# A nanobody against a helix-turn-helix conjugative transposon-like protein

The target was a helix-turn-helix conjugative transposon-like domain-containing protein from Thermohalobacteraceae.

Target sequence, possibly a single domain: MDDKLIKELFQSAKKGNEKALEQLLIIFNPIIYKNSYINGEFDEDCYQELRIKLIDCIKNFKFNGITSVYDYLNI

Starting nanobody, numbered sequentially like the target: QVQLVESGGGLVQSGDSLRLSCTASGRINSSTIMGWYRQAPGKRRELVADINNYGVILYADSVKGRFTISRDNTKDTVYLQMNSLKPEDTAVYYCNAFLVLTARRYWGKGTQVTVSS

Folding the sequences together gives this model.
């Protein structure tokens, strides 16, 4: 992933740009899905809670590299 | 504040097709991810497919190539075309809406799909 593009989307979404927010959800959706397994089983609540945490990250925290987003999601 | 109504479930034979529909009503804002989940007896509810406002889709591996999700934003309706149905597809299928701006989830009551051999 391109950190510069992610940073720009993060800043735009934080200012209320709905398209930027949706684009970030698209970009992170595959890794969110991959990390939604608990004890080898898909967990629906985990899947949807990771989306919620990403939105919270975008709204409440300054972008500090893509690794900091993964750390916030605990993935 | 969002109501989801599923239709199209039923009893079919292995190899048959079914098409599920889900229509949303109430306060639907632009950034909504809609999807289908299913729950077989004794199992956890699992994702089947979801789709956002721009047509970006994720499928569960177990249904790829057999199921197609689609969305009509003018009708606030999501569809699931289920082809080549197998007994293991037997489940209650639930429609879900995830409202991105409020981070709220809404569920339909579900529609039963039963596939006999």
């Amino acid at each position: 992933m391109d950190d510069k593009l992610i940073k720009e989307l993060f800043q735009s979404a934080k200012k209320g740009n709905e398209k930027a927010l949706e684009q970030l959800l698209i970009i992170f959706n595959p890794i969110i899905y991959k990390n939604s397994y608990i004890n080898g089983e898909f967990d629906e609540d985990c899947y949807q809670e990771l989306r919620i945490k990403l939105i919270d990250c975008i709204k409440n925290f300054k972008f500090n590299g893509i690794t900091s987003v993964y750390d916030y999601l605990n993935i | 504040q969002v109501q989801l109504v599923e239709s199209g479930g039923g009893l079919v034979q292995s190899g048959d097709s079914l098409r599920l529909s889900c229509t949303a009503s109430g306060r639907i804002n632009s950034s909504t991810i809609m999807g289908w989940y299913r729950q077989a007896p004794g199992k956890r509810r699992e994702l089947v497919a979801d789709i956002n406002n721009y047509g970006v889709i994720l499928y569960a591996d177990s249904v790829k190539g057999r199921f197609t999700i689609s969305r009509d934003n003018t009708k606030d309706t999501v569809y699931l075309q289920m082809n080549s149905l197998k007994p293991e597809d037997t489940a209650v299928y639930y429609c879900n809406a995830f409202l991105v701006l409020t981070a709220r989830r809404y569920w339909g009551k579900g529609t039963q799909v039963t596939v006999s051999s």

All structures and effects on binding described here were estimates from a structure prediction model, and none was measured.

## The CDR2 and CDR1 surfaces

The first candidate carried L58S in the binder's CDR2, a replacement expected to reduce affinity. Leucine had packed against the target's Y33, whereas serine made a hydrogen bond to target N29. The polar contact apparently did not repay the loss of nonpolar surface against the aromatic ring, and the starting design remained the parent.

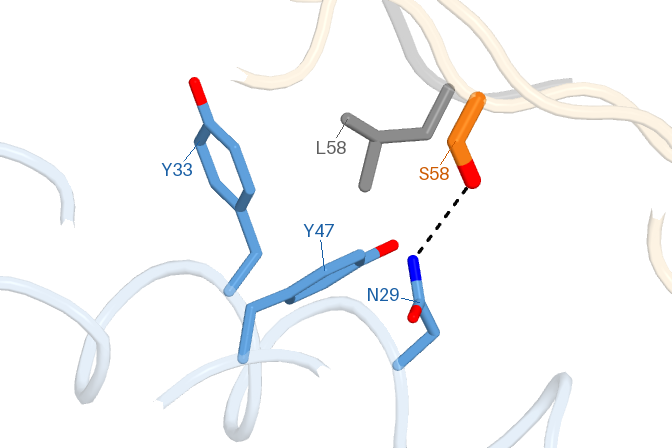
L58S near target N29, Y33 and Y47, with the old side chain in gray, the new one in orange and target residues in blue. Only one of the repeated predictions is pictured each time, with dashes for its possible hydrogen bonds; a bond that most other predictions lack is treated as absent in the text.

S31A in CDR1, combined with I57T in CDR2, scored level with the parent. Serine had only grazed target E18 and E22, and alanine settled against E22. Neither residue at binder position 57 made a lasting contact. Although the binder's N53 and Y54 gained hydrogen bonds to E22, there was no net benefit, and the pair was not kept.

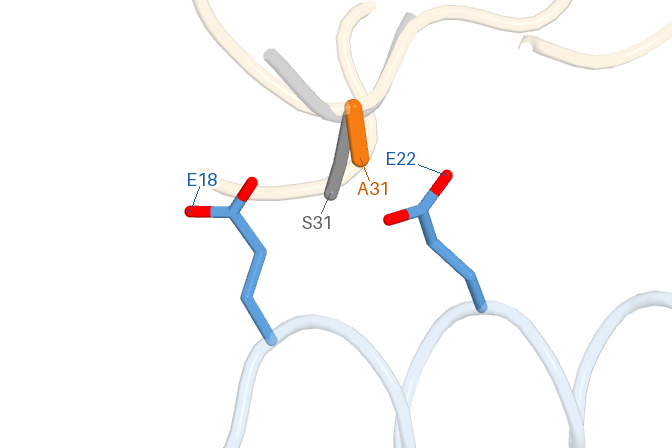
S31A beside target E18 and E22.

## Around the target's R51

R105N in CDR3 was predicted to be advantageous. Arginine had formed salt bridges with target E44, D45 and E49 and rested on Q48. Asparagine hydrogen-bonded to Q48 and R51 instead, while binder D50 gained a hydrogen bond to target N29. Exposed salt bridges often contribute little because water competes for the charges, and a neutral residue may have been easier to accommodate near the positive R51. This candidate became the parent.

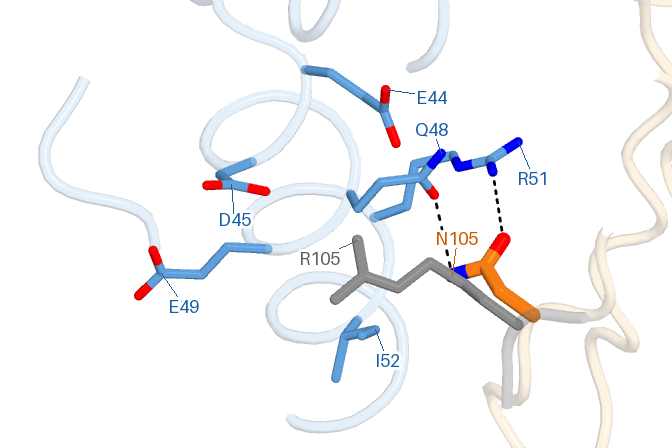
R105N among target E44, D45, Q48, E49, R51 and I52.

The CDR1 replacement I33K was expected to reduce affinity sharply. Isoleucine had made only glancing contact with target R51, and lysine did little more with N29 and R51. Elsewhere, the binder lost the bond from D50 to target N29 and the packing of N52 on target I26. An unpaired positive charge close to an arginine was a plausible cause, and the replacement was dropped.

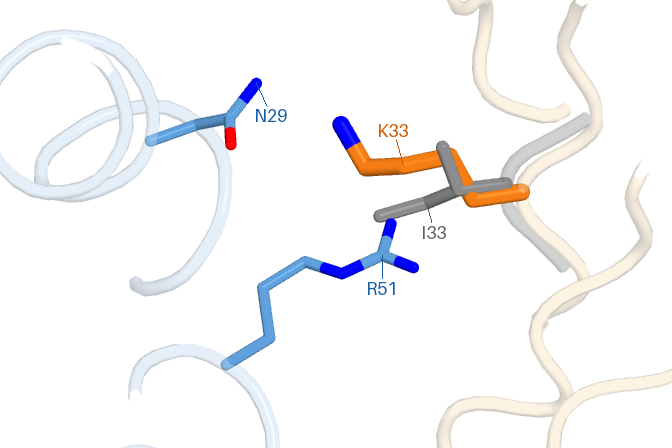
I33K beside target N29 and R51.

## CDR2 opposite the target's Y33

A candidate joining L58Y in CDR2 with F98L in CDR3 scored far below the parent. Previously, L58 had lain against target Y33, and F98 against target R51, I52 and I55. The new complex could not be modelled with confidence, so it was unclear whether the bulkier tyrosine, the smaller leucine or both were responsible.

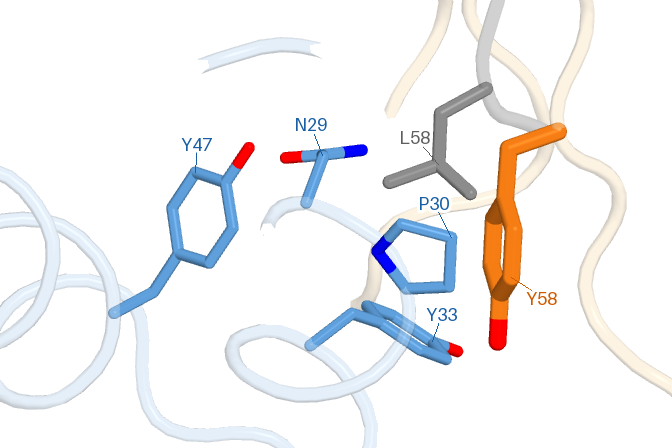
L58Y near target N29, P30, Y33 and Y47.

On its own, L58G was predicted to be severely damaging. With no side chain, the position lost its hold on target Y33, and binder D50 lost its hydrogen bonds to target N29 and Y47. This suggested that leucine also steadied the neighbouring polar contacts, although glycine's flexibility may have contributed.

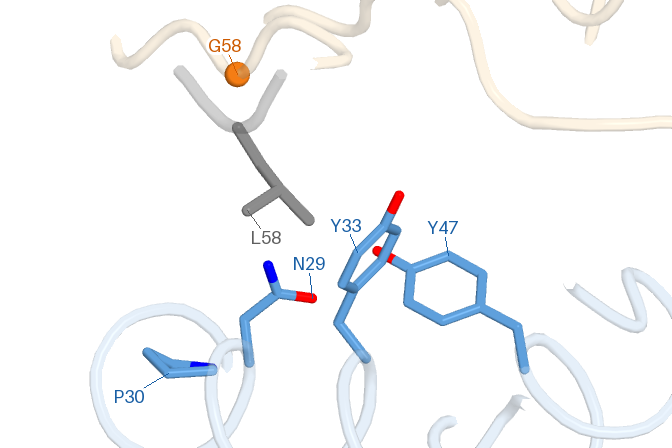
L58G near target N29, P30, Y33 and Y47.

Next came L58R with N105L in CDR3, together expected to hurt greatly. They put a charge in place of the leucine on target Y33 and removed the amide that had bonded to target Q48 and R51. No reliable binding arrangement emerged, and the loss could not be divided between them.

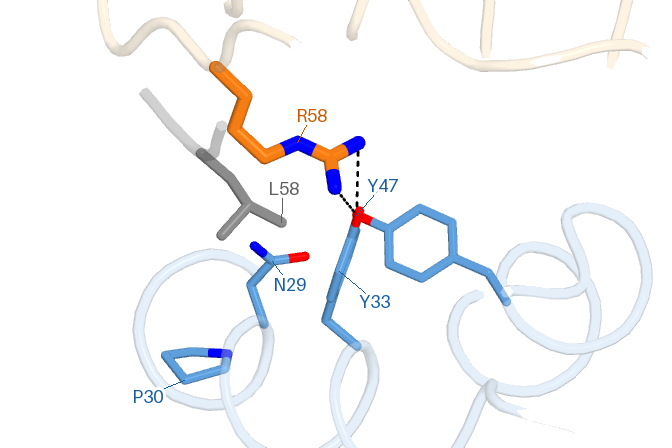
L58R near target N29, P30, Y33 and Y47.

L58N also scored far below the parent. Like serine, asparagine exchanged packing on target Y33 for a hydrogen bond to N29, and binder D50 lost its own bond to N29. Asparagine is close to leucine in size, so nonpolar character seemed to matter as well as bulk. The parent retained L58 and still differed from the start only by R105N.

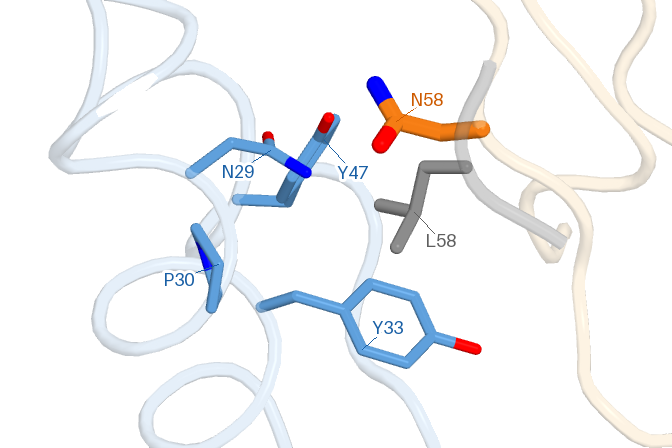
L58N near target N29, P30, Y33 and Y47.

## CDR3 and CDR2 along the target's helices

Two CDR3 replacements, L101K and A103F, were together expected to reduce affinity greatly. Lysine kept leucine's packing on target E18 and added a salt bridge to it, but the backbone hydrogen bond to target K59 disappeared. Phenylalanine extended alanine's contact with target I52 to I55. The larger residues may have shifted the loop enough to outweigh these additions, and neither was kept.

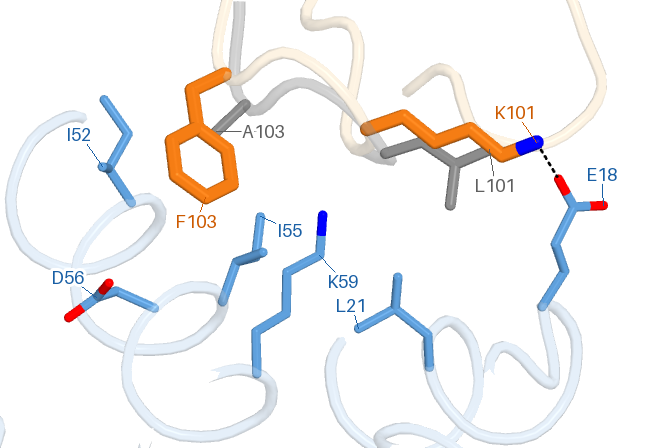
L101K and A103F with target E18, L21, I52, I55, D56 and K59.

N52S in CDR2 with V100I in CDR3 was expected to enhance affinity. Serine preserved asparagine's packing on target I26. Isoleucine, one carbon larger than valine, still touched target L21 and L25 and also reached E22, while the backbone of binder N53 gained a hydrogen bond to E22. Fuller packing and a closer approach of CDR2 were both possible explanations. The candidate became the parent, with both replacements sharing the credit.

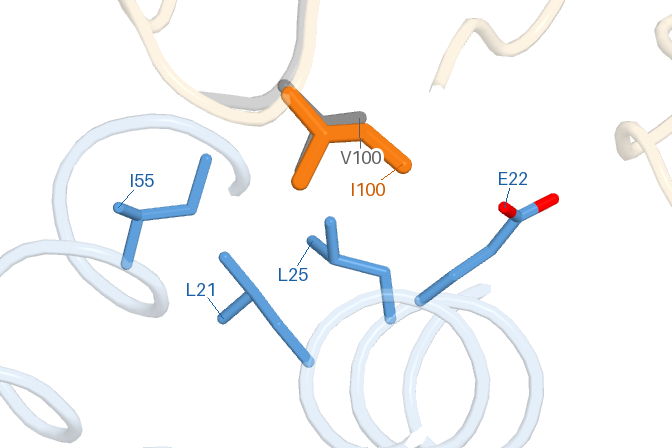
V100I against target L21, E22, L25 and I55.

The CDR2 replacement Y54I was predicted to be tolerated, with no clear gain. Tyrosine had rested on target K19 and E22, whereas isoleucine packed on I26 and bonded to E22 through its backbone. One set of contacts seemingly substituted for the other, and the parent kept its tyrosine.

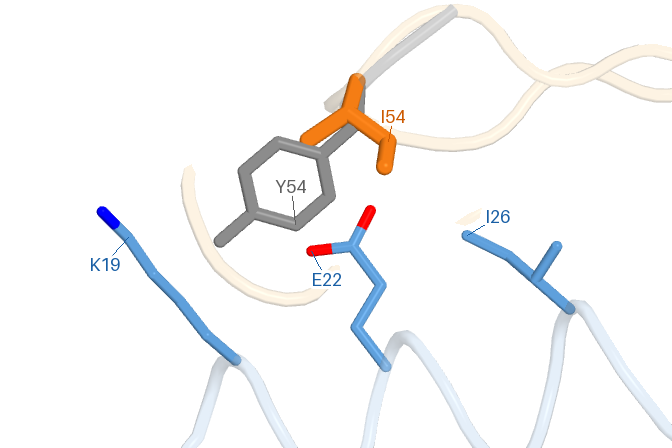
Y54I beside target K19, E22 and I26.

When Y54I was combined with L58A, the result was predicted to be highly damaging. Binder I54 again moved from target K19 and E22 to I26, and alanine still touched Y33. However, hydrogen bonds from binder S31, Y37 and N53 to target E18, Q48 and E22, respectively, were lost. Since Y54I alone had been neutral, L58A was the likely cause, a methyl group presumably being too small to stand in for leucine. The candidate was discarded.

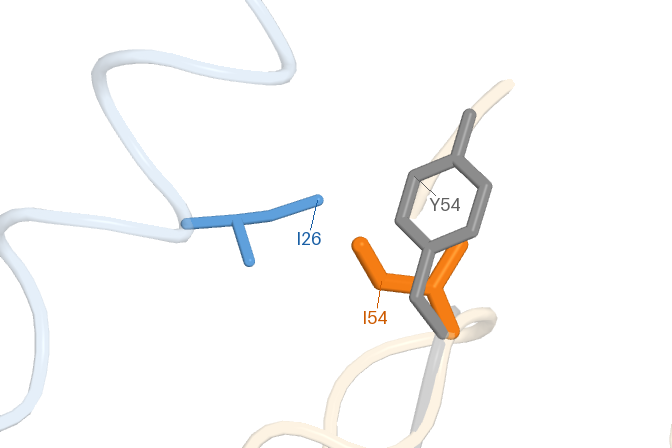
Y54I near target I26, with the old binder laid onto the new pose.

## Facing the target's E18, E22 and Q48

S31D in CDR1 and N105F in CDR3 together left the expected affinity about unchanged. Serine had hydrogen-bonded to target E18. Aspartate packed there and bonded through its backbone, but brought a negative charge close to both E18 and E22. Phenylalanine exchanged asparagine's bonds to target Q48 and R51 for packing on Q48 and I52. Either both replacements were mild or their effects cancelled, and the parent stayed as it was.

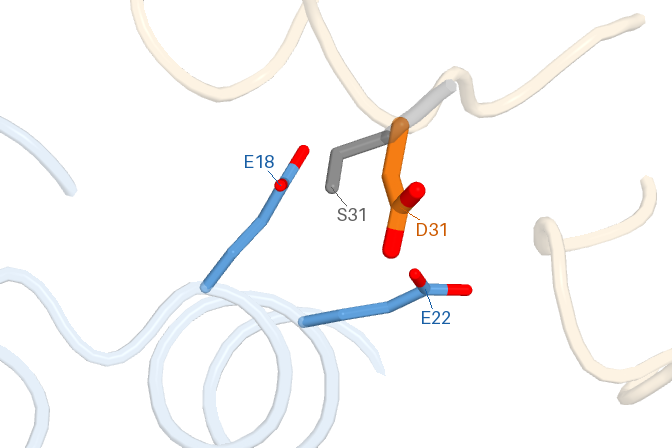
S31D beside target E18 and E22.

The candidate with S52I in CDR2 and F98L in CDR3 scored below the parent. Isoleucine added target E22 to serine's contact with I26, but the backbone bond from binder N53 to E22 was lost. Leucine kept phenylalanine's contacts with target R51 and I55 but no longer reached the target's I52. Crowding in CDR2, thinner packing in CDR3 or both could have explained the decline, and the pair was set aside.

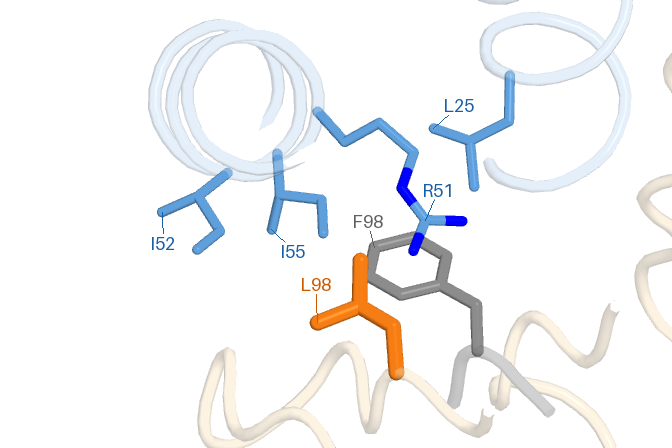
F98L against target L25, R51, I52 and I55.

I33T in CDR1, paired with the CDR3 reversion N105R, was expected to hurt badly. Isoleucine had brushed target L25 and R51, and threonine brushed only R51. Arginine gave up asparagine's hydrogen bonds for a salt bridge to target E44 and packing on Q48, while binder L101 lost its backbone bond to target K59. The result agreed with the earlier preference for N105, although I33T may have added to the loss. Neither replacement was retained.

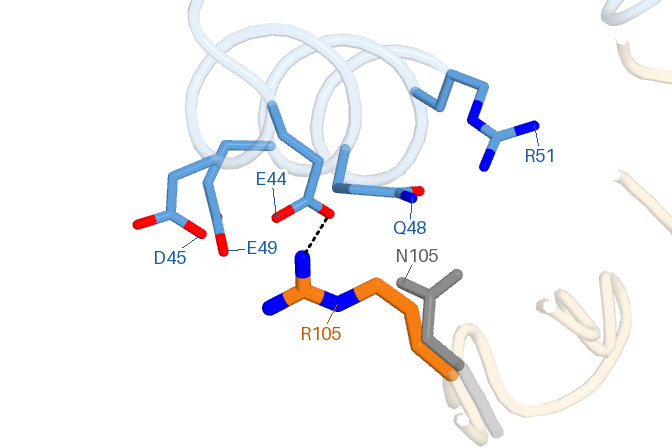
N105R among target E44, D45, Q48, E49 and R51.

N53S in CDR2 together with R104E in CDR3 was expected to help. Serine kept asparagine's backbone hydrogen bond to target E22 and added one from its hydroxyl, a good partner for a carboxylate. Binder L58 spread onto target N29 and P30, and I100 reached E18. Neither residue at position 104 made a steady contact, but an indirect effect of the charge reversal could not be excluded. Both replacements passed into the new parent.

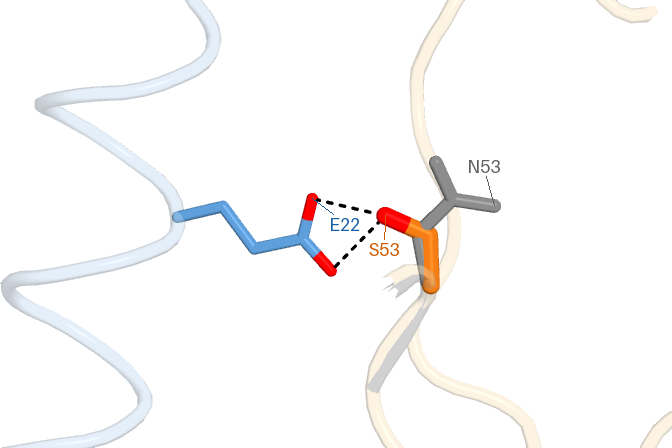
N53S beside target E22.

Two conservative replacements, S31T in CDR1 and L101I in CDR3, scored about the same as this parent. Threonine preserved serine's backbone and side-chain hydrogen bonds to target E18, while its packing shifted from E18 to E22. Isoleucine, like leucine, lay against E18 and bonded through its backbone to target K59. Similar chemistry evidently gave similar contacts, and the pair was not adopted.

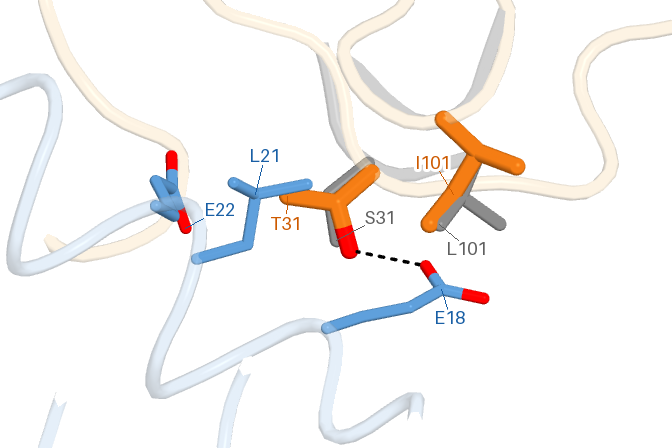
S31T and L101I with target E18, L21 and E22.

## CDR3 over the target's L21 and L25

L58D in CDR2 with I100M in CDR3 was predicted to be severely damaging. In the parent, L58 had covered target N29, P30 and Y33, and I100 had covered E18, L21, E22 and L25. The model could not place the candidate with confidence. A carboxylate was probably ill suited to the site at position 58, given the other replacements there, so little could be concluded about methionine.

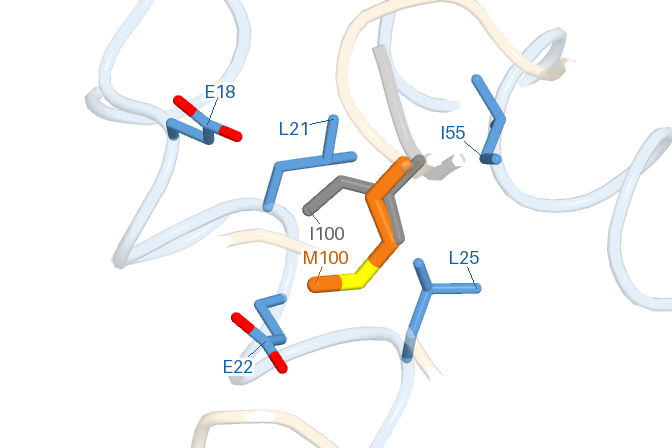
I100M near target E18, L21, E22, L25 and I55, with the variant laid onto the earlier design's pose.

The combination of S52L in CDR2 and I100N in CDR3 scored far below the parent. Leucine added target E22 to serine's contact with I26, and binder S53 lost its backbone bond to E22, echoing the candidate with S52I. Asparagine gave up isoleucine's contacts with target E18 and E22 and lay against L21, L25 and I55, nonpolar side chains that offered an amide no hydrogen-bond partner. Either replacement could have been costly, and both were rejected.

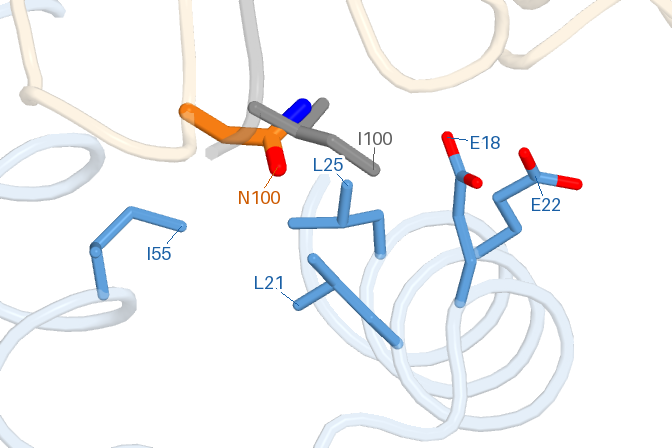
I100N among target E18, L21, E22, L25 and I55.

## The interface as a whole

The best design carried N52S, N53S, V100I, R104E and R105N. It scored far above the starting nanobody, and its interface was predicted with confidence.

Final sequence: QVQLVESGGGLVQSGDSLRLSCTASGRINSSTIMGWYRQAPGKRRELVADISSYGVILYADSVKGRFTISRDNTKDTVYLQMNSLKPEDTAVYYCNAFLILTAENYWGKGTQVTVSS

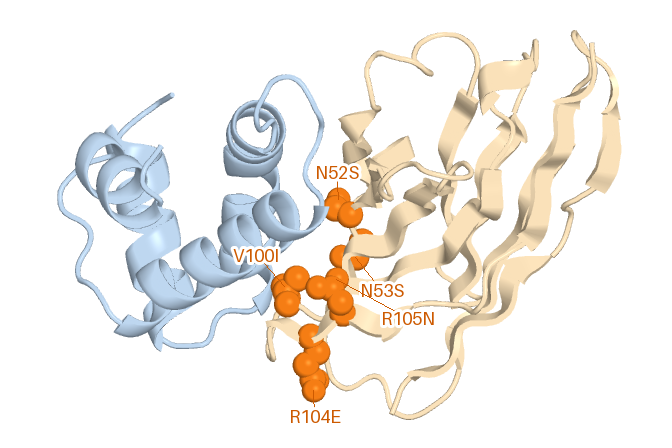
The whole final complex, with the target in pale blue, the binder in pale orange and side chains that differ from the start as orange spheres.

The predictions favored well-fitted nonpolar side chains against the target's helices. The clearest case was binder L58, on target N29, P30 and Y33, since every candidate that replaced it scored below its parent. Binder F98 on target R51, I52 and I55, and I100 on target L21 and L25, also appeared suitable, although they were varied only in paired replacements.

Small polar residues were favored around this packing: serine or threonine at binder position 31 for target E18, serine at 53 for E22, a compact serine at 52 beside I26, and asparagine rather than arginine at 105 for Q48 and R51. Position 54 accepted tyrosine or isoleucine. The best design also held hydrogen bonds from binder D50 to target N29 and Y47, and from the L101 backbone to K59. Its framework, never varied, supplied L47 against target Y33, F42 and Y47, and R44 and R45 opposite target D43 and E44.

The predictions argued against small or polar residues at binder position 58 and against lysine at 33. With less certainty, they disfavored bulk at 52, a smaller residue at 98, a polar one at 100, and enlarging 101 and 103 together. Extra salt bridges alone were a poor guide to predicted affinity, which was best served by preserving the nonpolar packing together with the hydrogen bonds around it.